A binder for this tautomerase family protein from Hyphomicrobiales had to solve two chemical problems at once. The site presented a strand whose backbone needed hydrogen-bond partners and, beside it, a largely nonpolar helix face that needed shielding from water, with basic side chains at one end.

Target sequence: MPIVRISLFSGRDQEKKNAVASQITAVFSAVMGVPSSDTTVIFEEVEKADWYCAGVPFSQNIIEPSENS

Starting minibinder, 94 residues: DSSSREIIRVNIELEYPEGGKRNSVRITVEIERDKDGNLTINIYIDRKGYKAFKSAVRLILLVVVRLLILDDASEEELEEIDAKIEAKVDEAFQ

Here is the predicted structure of the unmutated complex.
């Protein structure tokens, strides 16, 4: 029973998520013969302020102020 | 954010049971469009378990990137991304 979990920044259209989940289900069916009822797709939308890499959130794009104009 | 480049990150986790083990593939995709409009995609694939899923992983990654993440890529950019996805998947499943 395949489980696909997709974590992404919030703001993507539900229509796009619907299409992606449908096509992922079709991939498991076509490639691996998995019945569609056995495939689970979960979208986890995360705010940029809640997604940290190296201790820094994606909402924080500024690396020390510079003298750039 | 006056001169910041746009960075999009997506994590994809696939899990399936086969052969008495749980197989998993974890994919991180990072897409950046710089100030000059150049599109860059970085893909990291960490896989544990059986190799039989290569074709499924490639197709799922294509679907997510092309349909969910990239809204405005040109045909030329899409071809380049397709090739990079195939190369990274091949590397992870060698």
């Amino acid at each position: 029973m395949p489980i696909v979990r997709i974590s992404l920044f919030s703001g993507r259209d539900q229509e796009k998520k619907n299409a992606v989940a449908s096509q992922i289900t079709a991939v498991f069916s076509a490639v691996m013969g998995v019945p569609s009822s056995d495939t689970t797709v979960i979208f986890e939308e995360v705010e940029k302020a809640d997604w940290y890499c190296a201790g820094v959130p994606f909402s924080q794009n500024i690396i020390e102020p510079s003298e750039n104009s | 954010d006056s001169s910041s480049r746009e960075i999009i990150r997506v994590n994809i986790e696939l899990e399936y049971p086969e052969g008495g083990k749980r197989n998993s593939v974890r994919i991180t995709v990072e897409i950046e469009r710089d100030k000059d409009g150049n599109l860059t995609i970085n893909i990291y694939i960490d896989r544990k378990g059986y190799k039989a899923f290569k074709s499924a992983v490639r197709l799922i990654l294509l679907v997510v990137v092309r349909l969910l993440i990239l809204d405005d890529a040109s045909e030329e950019e899409l071809e380049e991304i397709d090739a990079k996805i195939e190369a990274k998947v091949d590397e992870a499943f060698q």

Every structure and binding outcome here came from computation, with nothing measured by experiment. In the starting model, the binder's first strand paired with target I3, R5 and S7, while its first helix lay against the target helix. Each candidate was made from the parent sequence, meaning the best design so far, and compared with it.

The first candidate, R9P/A52K, had stronger predicted binding and became the parent sequence. In the binder's first strand, R9 had rested against target W51, C53 and F58; proline kept W51 and F58 and exchanged C53 for F9. In the binder's helix, K52 grazed target M32, where alanine had made no steady contact. A compact, nonpolar ring plausibly suited the three aromatic side chains, although neither mutation was tested alone.

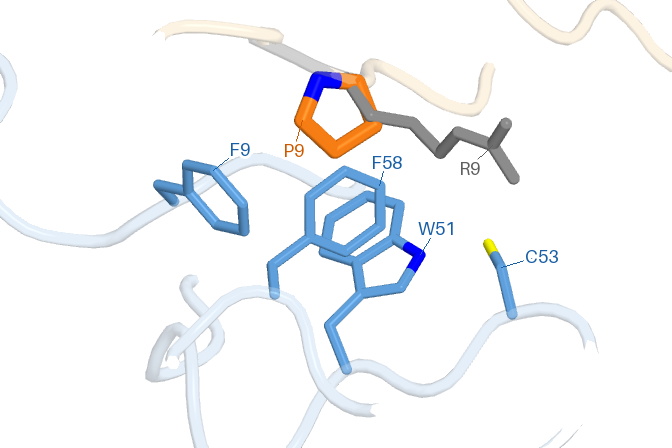
R9P beside target F9, W51, C53 and F58, with the old side chain in gray, the new one in orange and target residues in blue. The close-ups each come from a single predicted structure, whose polar contacts are dashed; the text counts only contacts that most of the models share.

With I12F/E13D, predicted binding was weaker. Both strand positions kept their partners: F12 lay against target I6, and D13 held the backbone hydrogen bond to target R5. Farther away, binder D71 lost its salt bridge to target R12. The bulkier ring or aspartate's poor strand propensity may have disturbed the fit, but the local contacts did not explain the decline.

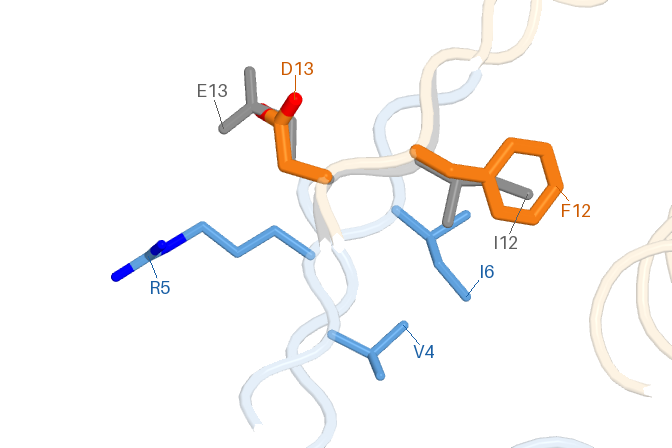
I12F and E13D with target V4, R5 and I6.

I7D/I8A weakened predicted binding. Binder I7 had nestled against target F58, which aspartate scarcely reached, while A8 made closer contact with target F9 than isoleucine had. Binder L68 also lost target K16 and K17, and the bridge from binder D71 to target R12 broke. Putting a charge beside an aromatic ring was a likely cost, though the alanine may have contributed.

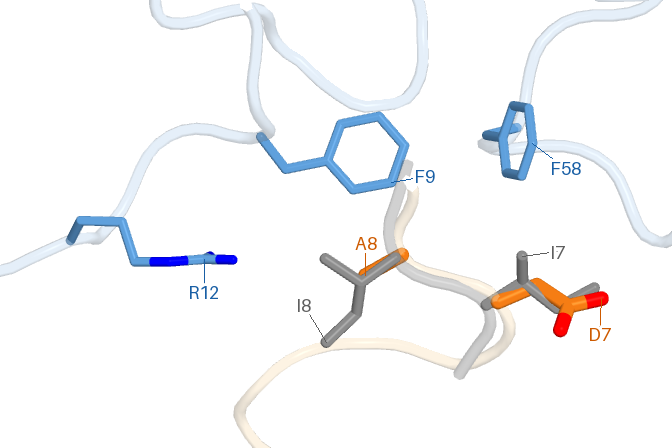
I7D and I8A near target F9, R12 and F58.

For L14Q/L68I, predicted binding was far weaker. Binder L14 had sat against target V4 and F28, whereas the polar glutamine only brushed M1 and P2. Binder L68 had fitted among target L8, R12, K16, K17 and F43; isoleucine, which branches closer to the backbone, retained only R12. The binder shifted, and its P9 replaced N11 as the backbone partner of target S7. The two leucines probably helped hold the strands in register, but their separate contributions were unresolved.

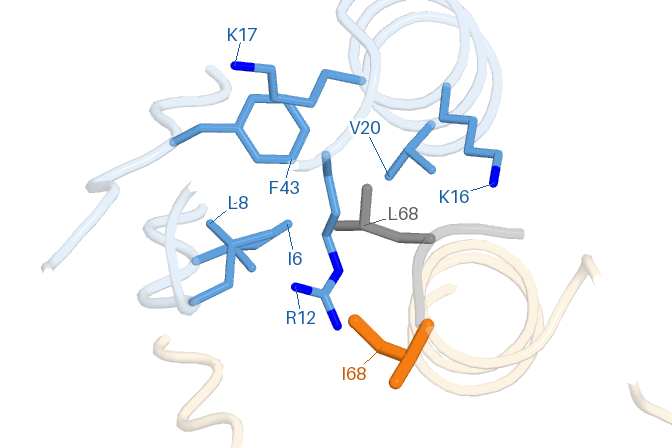
L68I among target I6, L8, R12, K16, K17, V20 and F43.

E15D/Y16F left predicted binding about the same, so the parent sequence was retained. Binder D15 preserved the hydrogen bond to target I3, a backbone interaction that needs no particular side chain. Without the tyrosine hydroxyl, binder F16 stayed on target P2 but traded M32 and V34 for F28, apparently an even exchange of nonpolar neighbors.

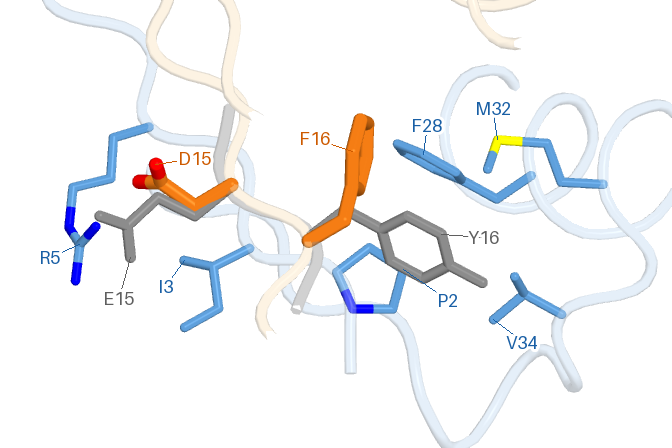
E15D and Y16F with target P2, I3, R5, F28, M32 and V34.

N11I/P17V strengthened predicted binding, and both mutations were carried forward. Like the asparagine before it, binder I11 bonded to the backbone of target S7 and leaned on W51. Binder V17 touched target M1 more lightly than proline had. Elsewhere, binder E6 gained a salt bridge to target K48, and binder I12 loosened from target I6. Isoleucine favors strands and offers tryptophan a nonpolar surface, which may have helped, but the gain could be assigned only to the pair.

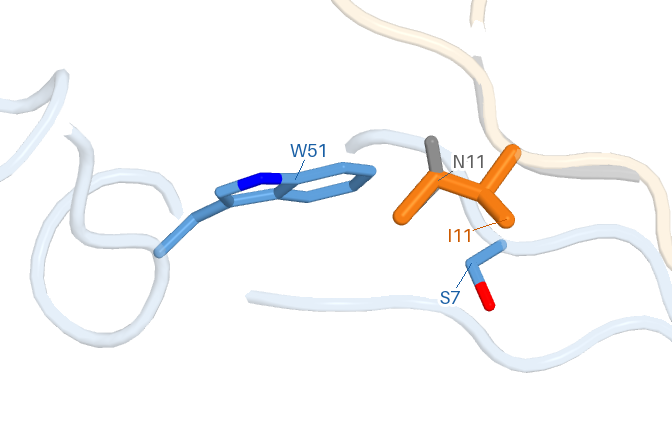
N11I alongside target S7 and W51.

Against this new parent sequence, I8T/V63I made little difference to predicted binding and was not kept. Binder T8 settled against target F9, which isoleucine had only skimmed, and binder L68 gained a backbone hydrogen bond to target R12. In the helix, I63 met target V20 and Q23 just as valine had, so the extra carbon found no new partner.

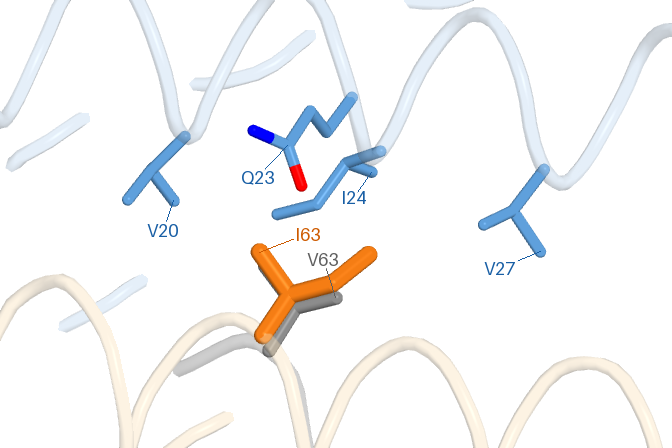
V63I facing target V20, Q23, I24 and V27.

The candidate I12S/K52R showed much weaker predicted binding. Light contacts stayed light: binder position 12 went from grazing target V4, R5 and I6 to grazing the latter two, and R52, like lysine, just reached target M32. Binder L68, however, lost target K16, K17 and F43, while gaining V20 and a backbone hydrogen bond to R12. Since lysine to arginine is conservative, the small, polar serine was the likelier cause, perhaps by loosening the support between the binder's strand and helix.

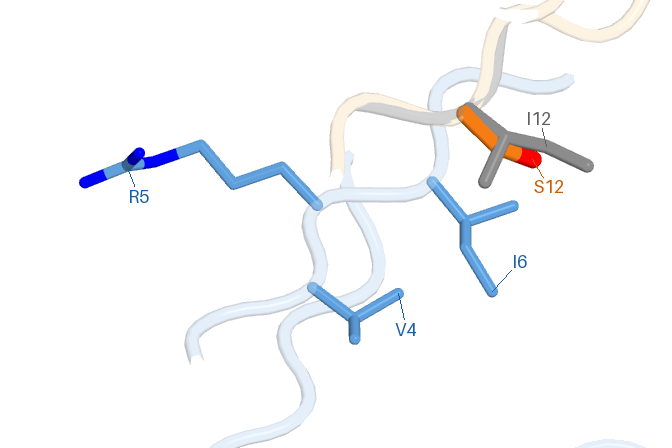
I12S next to target V4, R5 and I6.

After F53L/E76A, predicted binding was essentially unchanged, and the parent sequence stood. Binder position 53 moved from target F28 to M32, while binder L14 picked up F28, possibly compensating for the missing ring. Among other adjustments, binder I60 lost target V27. Position 76, in the binder's second helix, had no steady target contact as either residue.

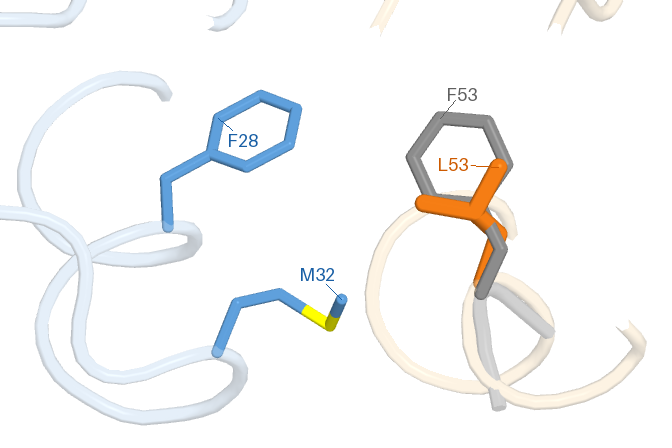
F53L with target F28 and M32.

I7V/E32R had no clear effect on predicted binding and was set aside. Valine kept the contact that binder I7 had made with target F58, unlike the earlier aspartate, suggesting that a smaller side chain sufficed if it was nonpolar. The charge reversal at position 32, in the binder's second strand, involved no lasting target contact before or after.

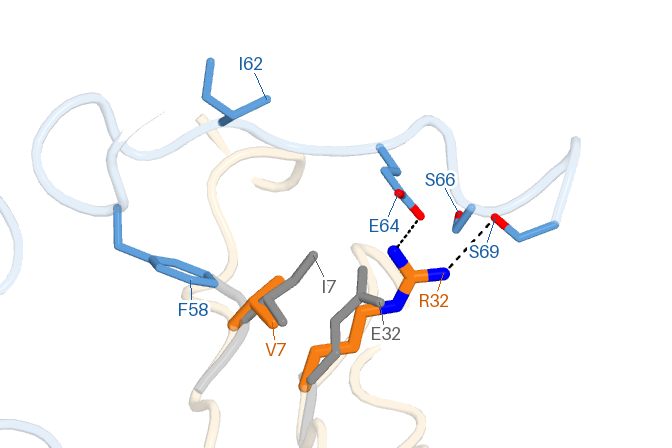
I7V and E32R shown with target F58, I62, E64, S66 and S69.

V63I/I69L roughly matched the parent sequence in predicted binding and did not replace it. Binder I63 again kept target V20 and Q23, while position 69 went from brushing target L8 and R12 to brushing R12 alone. Binder L68 lost target K16 and K17, so those two contacts could evidently loosen without an appreciable penalty.

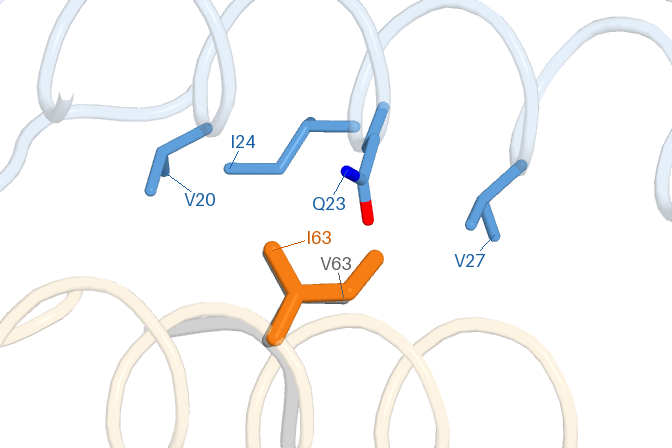
V63I against target V20, Q23, I24 and V27.

With F53N/D71E, predicted binding held about level, and neither mutation was adopted. Binder N53 contacted target M32 instead of F28, and binder Y16 took up F28 while losing V34. In the binder's loop, D71 had formed salt bridges with target R12 and K16; the longer glutamate kept only R12. New contacts, including binder A56 with target V31, may have offset the losses. Once again, position 53 appeared not to need an aromatic ring.

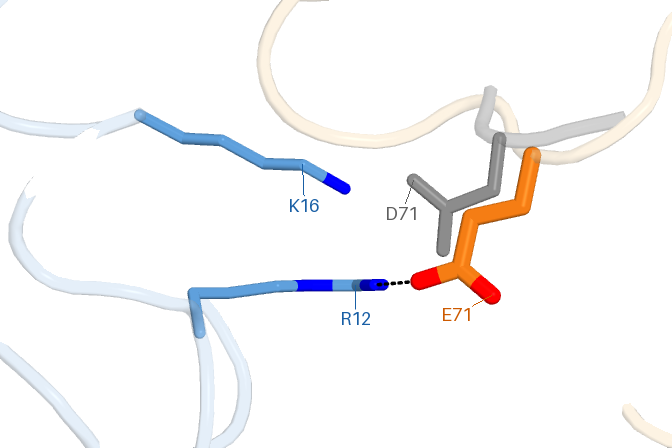
D71E near target R12 and K16.

I12D/D71Y made predicted binding far weaker. Where isoleucine had made only glancing contacts, binder D12 hydrogen-bonded to target S7 and the backbone of R5, but brought its negative charge close to target E44. Binder Y71 lay against target K16, with the salt bridges to R12 and K16 gone. The strand pairing also changed: binder V10 bonded to the backbone of target S7, and binder P9 left target F9, W51 and F58. The new hydrogen bonds apparently could not repay the poorer electrostatics and lost aromatic contacts.

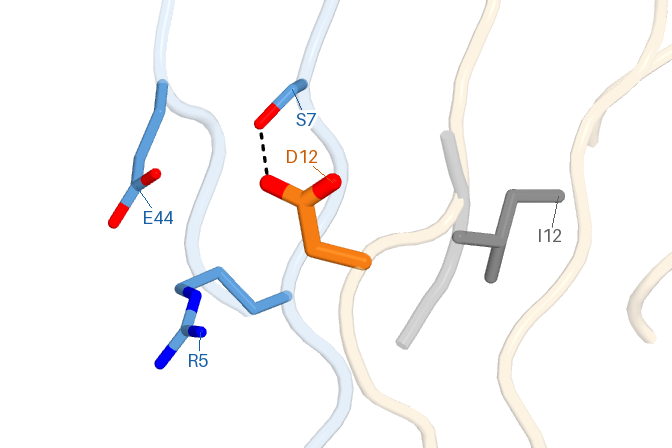
I12D with target R5, S7 and E44, the old binder superimposed on the new pose.

V10Y/I60F gave weaker predicted binding. Binder V10 had only skirted target I6, S7 and W51, whereas tyrosine pressed against L8 and hydrogen-bonded to R12. In the helix, however, binder I60 had covered target I24, V27 and F28, and phenylalanine managed only a faint contact with V27. Binder I7 also lost target F58, and binder L14 lost target V4. The rigid ring may have fitted poorly between the helices, outweighing anything the tyrosine added.

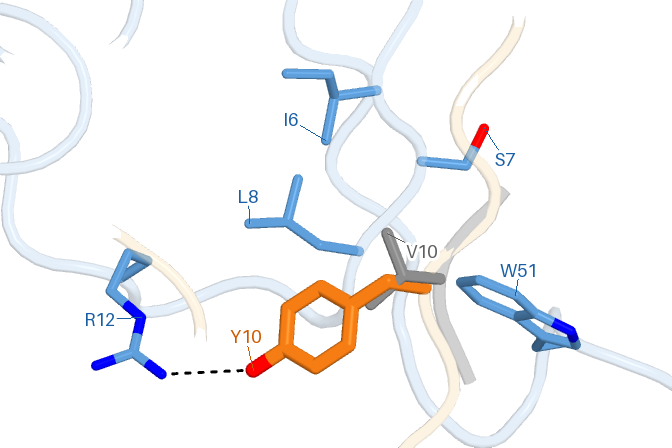
V10Y among target I6, S7, L8, R12 and W51.

R5L/V17R produced no real change in predicted binding, leaving the parent sequence in place. Binder loop position 5 swapped a marginal contact with target I62 for one with N61, and binder R17 grazed target M1 as valine had. Both sat at the fringe of the interface, where a charge could presumably remain in water.

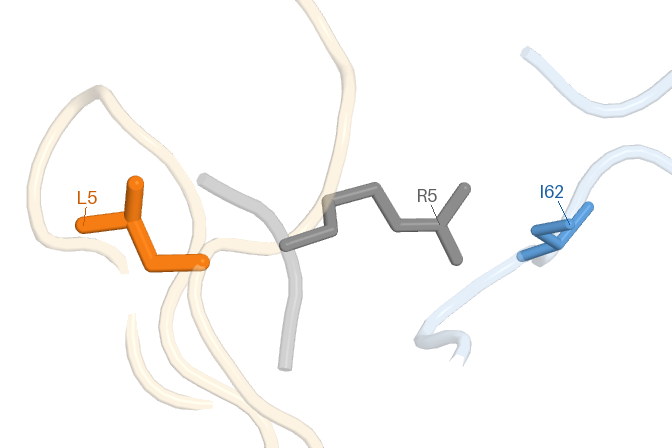
R5L beside target I62.

In the E13W/V64F candidate, predicted binding weakened sharply. Binder W13 kept the backbone bond to target R5 and also lay against that residue. Binder V64 had lightly touched target I6, V20 and I24, while phenylalanine pressed on I6. Although the strand gained contacts, binder V63 lost target V20, and binder L68 lost target K17 and F43. One reading is that the added bulk propped the helix away from the target, though tryptophan's share was unknown.

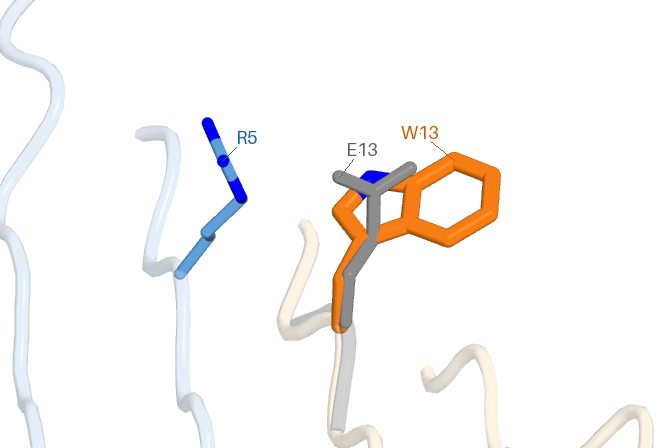
E13W with target R5.

S3K/E15Y was about neutral for predicted binding and was not carried forward. Near the binder's N terminus, position 3 exchanged slight contacts with target I62 and I63 for one with E64. Binder Y15 held the backbone bond to target I3, as glutamate and aspartate had. A new salt bridge from binder E13 to target R5 brought no evident net benefit.

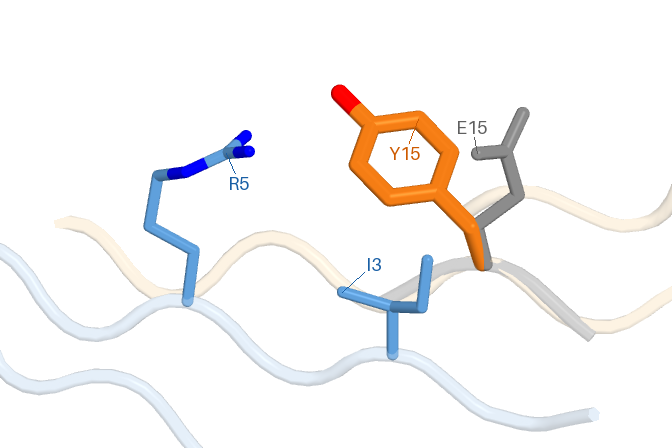
E15Y alongside target I3 and R5.

V10L/L14V yielded predicted binding similar to that of the parent sequence, which was retained. Binder L10 remained loosely engaged with target I6, S7 and W51 and also brushed L8. Binder V14 preserved the contact with target V4 that glutamine had lost, consistent with a need for nonpolar character there. Binder I60 lost target V27, and binder D71 its bridge to target R12, perhaps balanced by a new backbone hydrogen bond from binder L68 to that arginine.

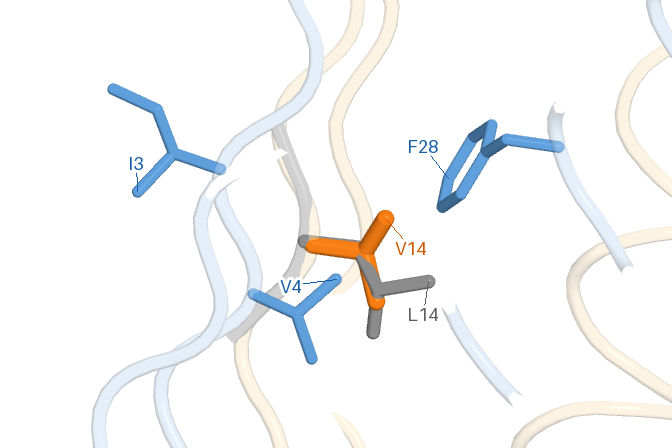
L14V near target I3, V4 and F28.

The best design overall was R9P/N11I/P17V/A52K, which had stronger predicted binding than the starting minibinder and a confidently modelled interface.

Final sequence: DSSSREIIPVIIELEYVEGGKRNSVRITVEIERDKDGNLTINIYIDRKGYKKFKSAVRLILLVVVRLLILDDASEEELEEIDAKIEAKVDEAFQ

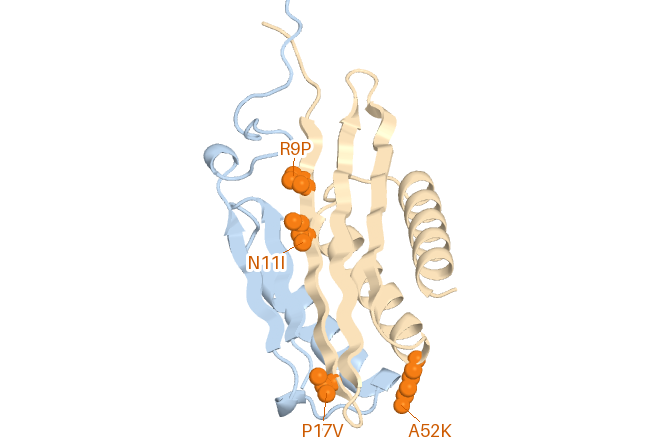
The final complex, with the target in pale blue, the binder in pale orange and side chains that differ from the start as orange spheres.

Taken together, the predictions favored a binder strand held in register by backbone bonds from positions 11, 13 and 15 to target S7, R5 and I3. Along it, they favored nonpolar side chains: isoleucine or valine at 7 against target F58, proline at 9 among target F9, W51 and F58, isoleucine at 11 against target W51, and leucine or valine at 14 against target V4. Either tyrosine or phenylalanine at 16 covered target P2. On the binder's helix, the preferred arrangement was aliphatic, with I60 across target I24, V27 and F28, valine or isoleucine at 63, a small valine at 64, and L68 reaching target L8 and F43. An acidic residue at binder position 71 complemented the basic patch of target R12 and K16. Binder positions 15, 17 and 53 accepted varied side chains.

Because mutations came in pairs, the warnings remained inferences. The predictions disfavored candidates with aspartate at binder position 7, glutamine at 14 together with isoleucine at 68, or aromatic bulk at 60 or 64. Every candidate that replaced binder I12 had weaker predicted binding, far weaker with serine or aspartate, even though that isoleucine hardly touched the target in the final model. Added contacts were no advantage in the predictions when the strand slipped or the helix lost its close fit.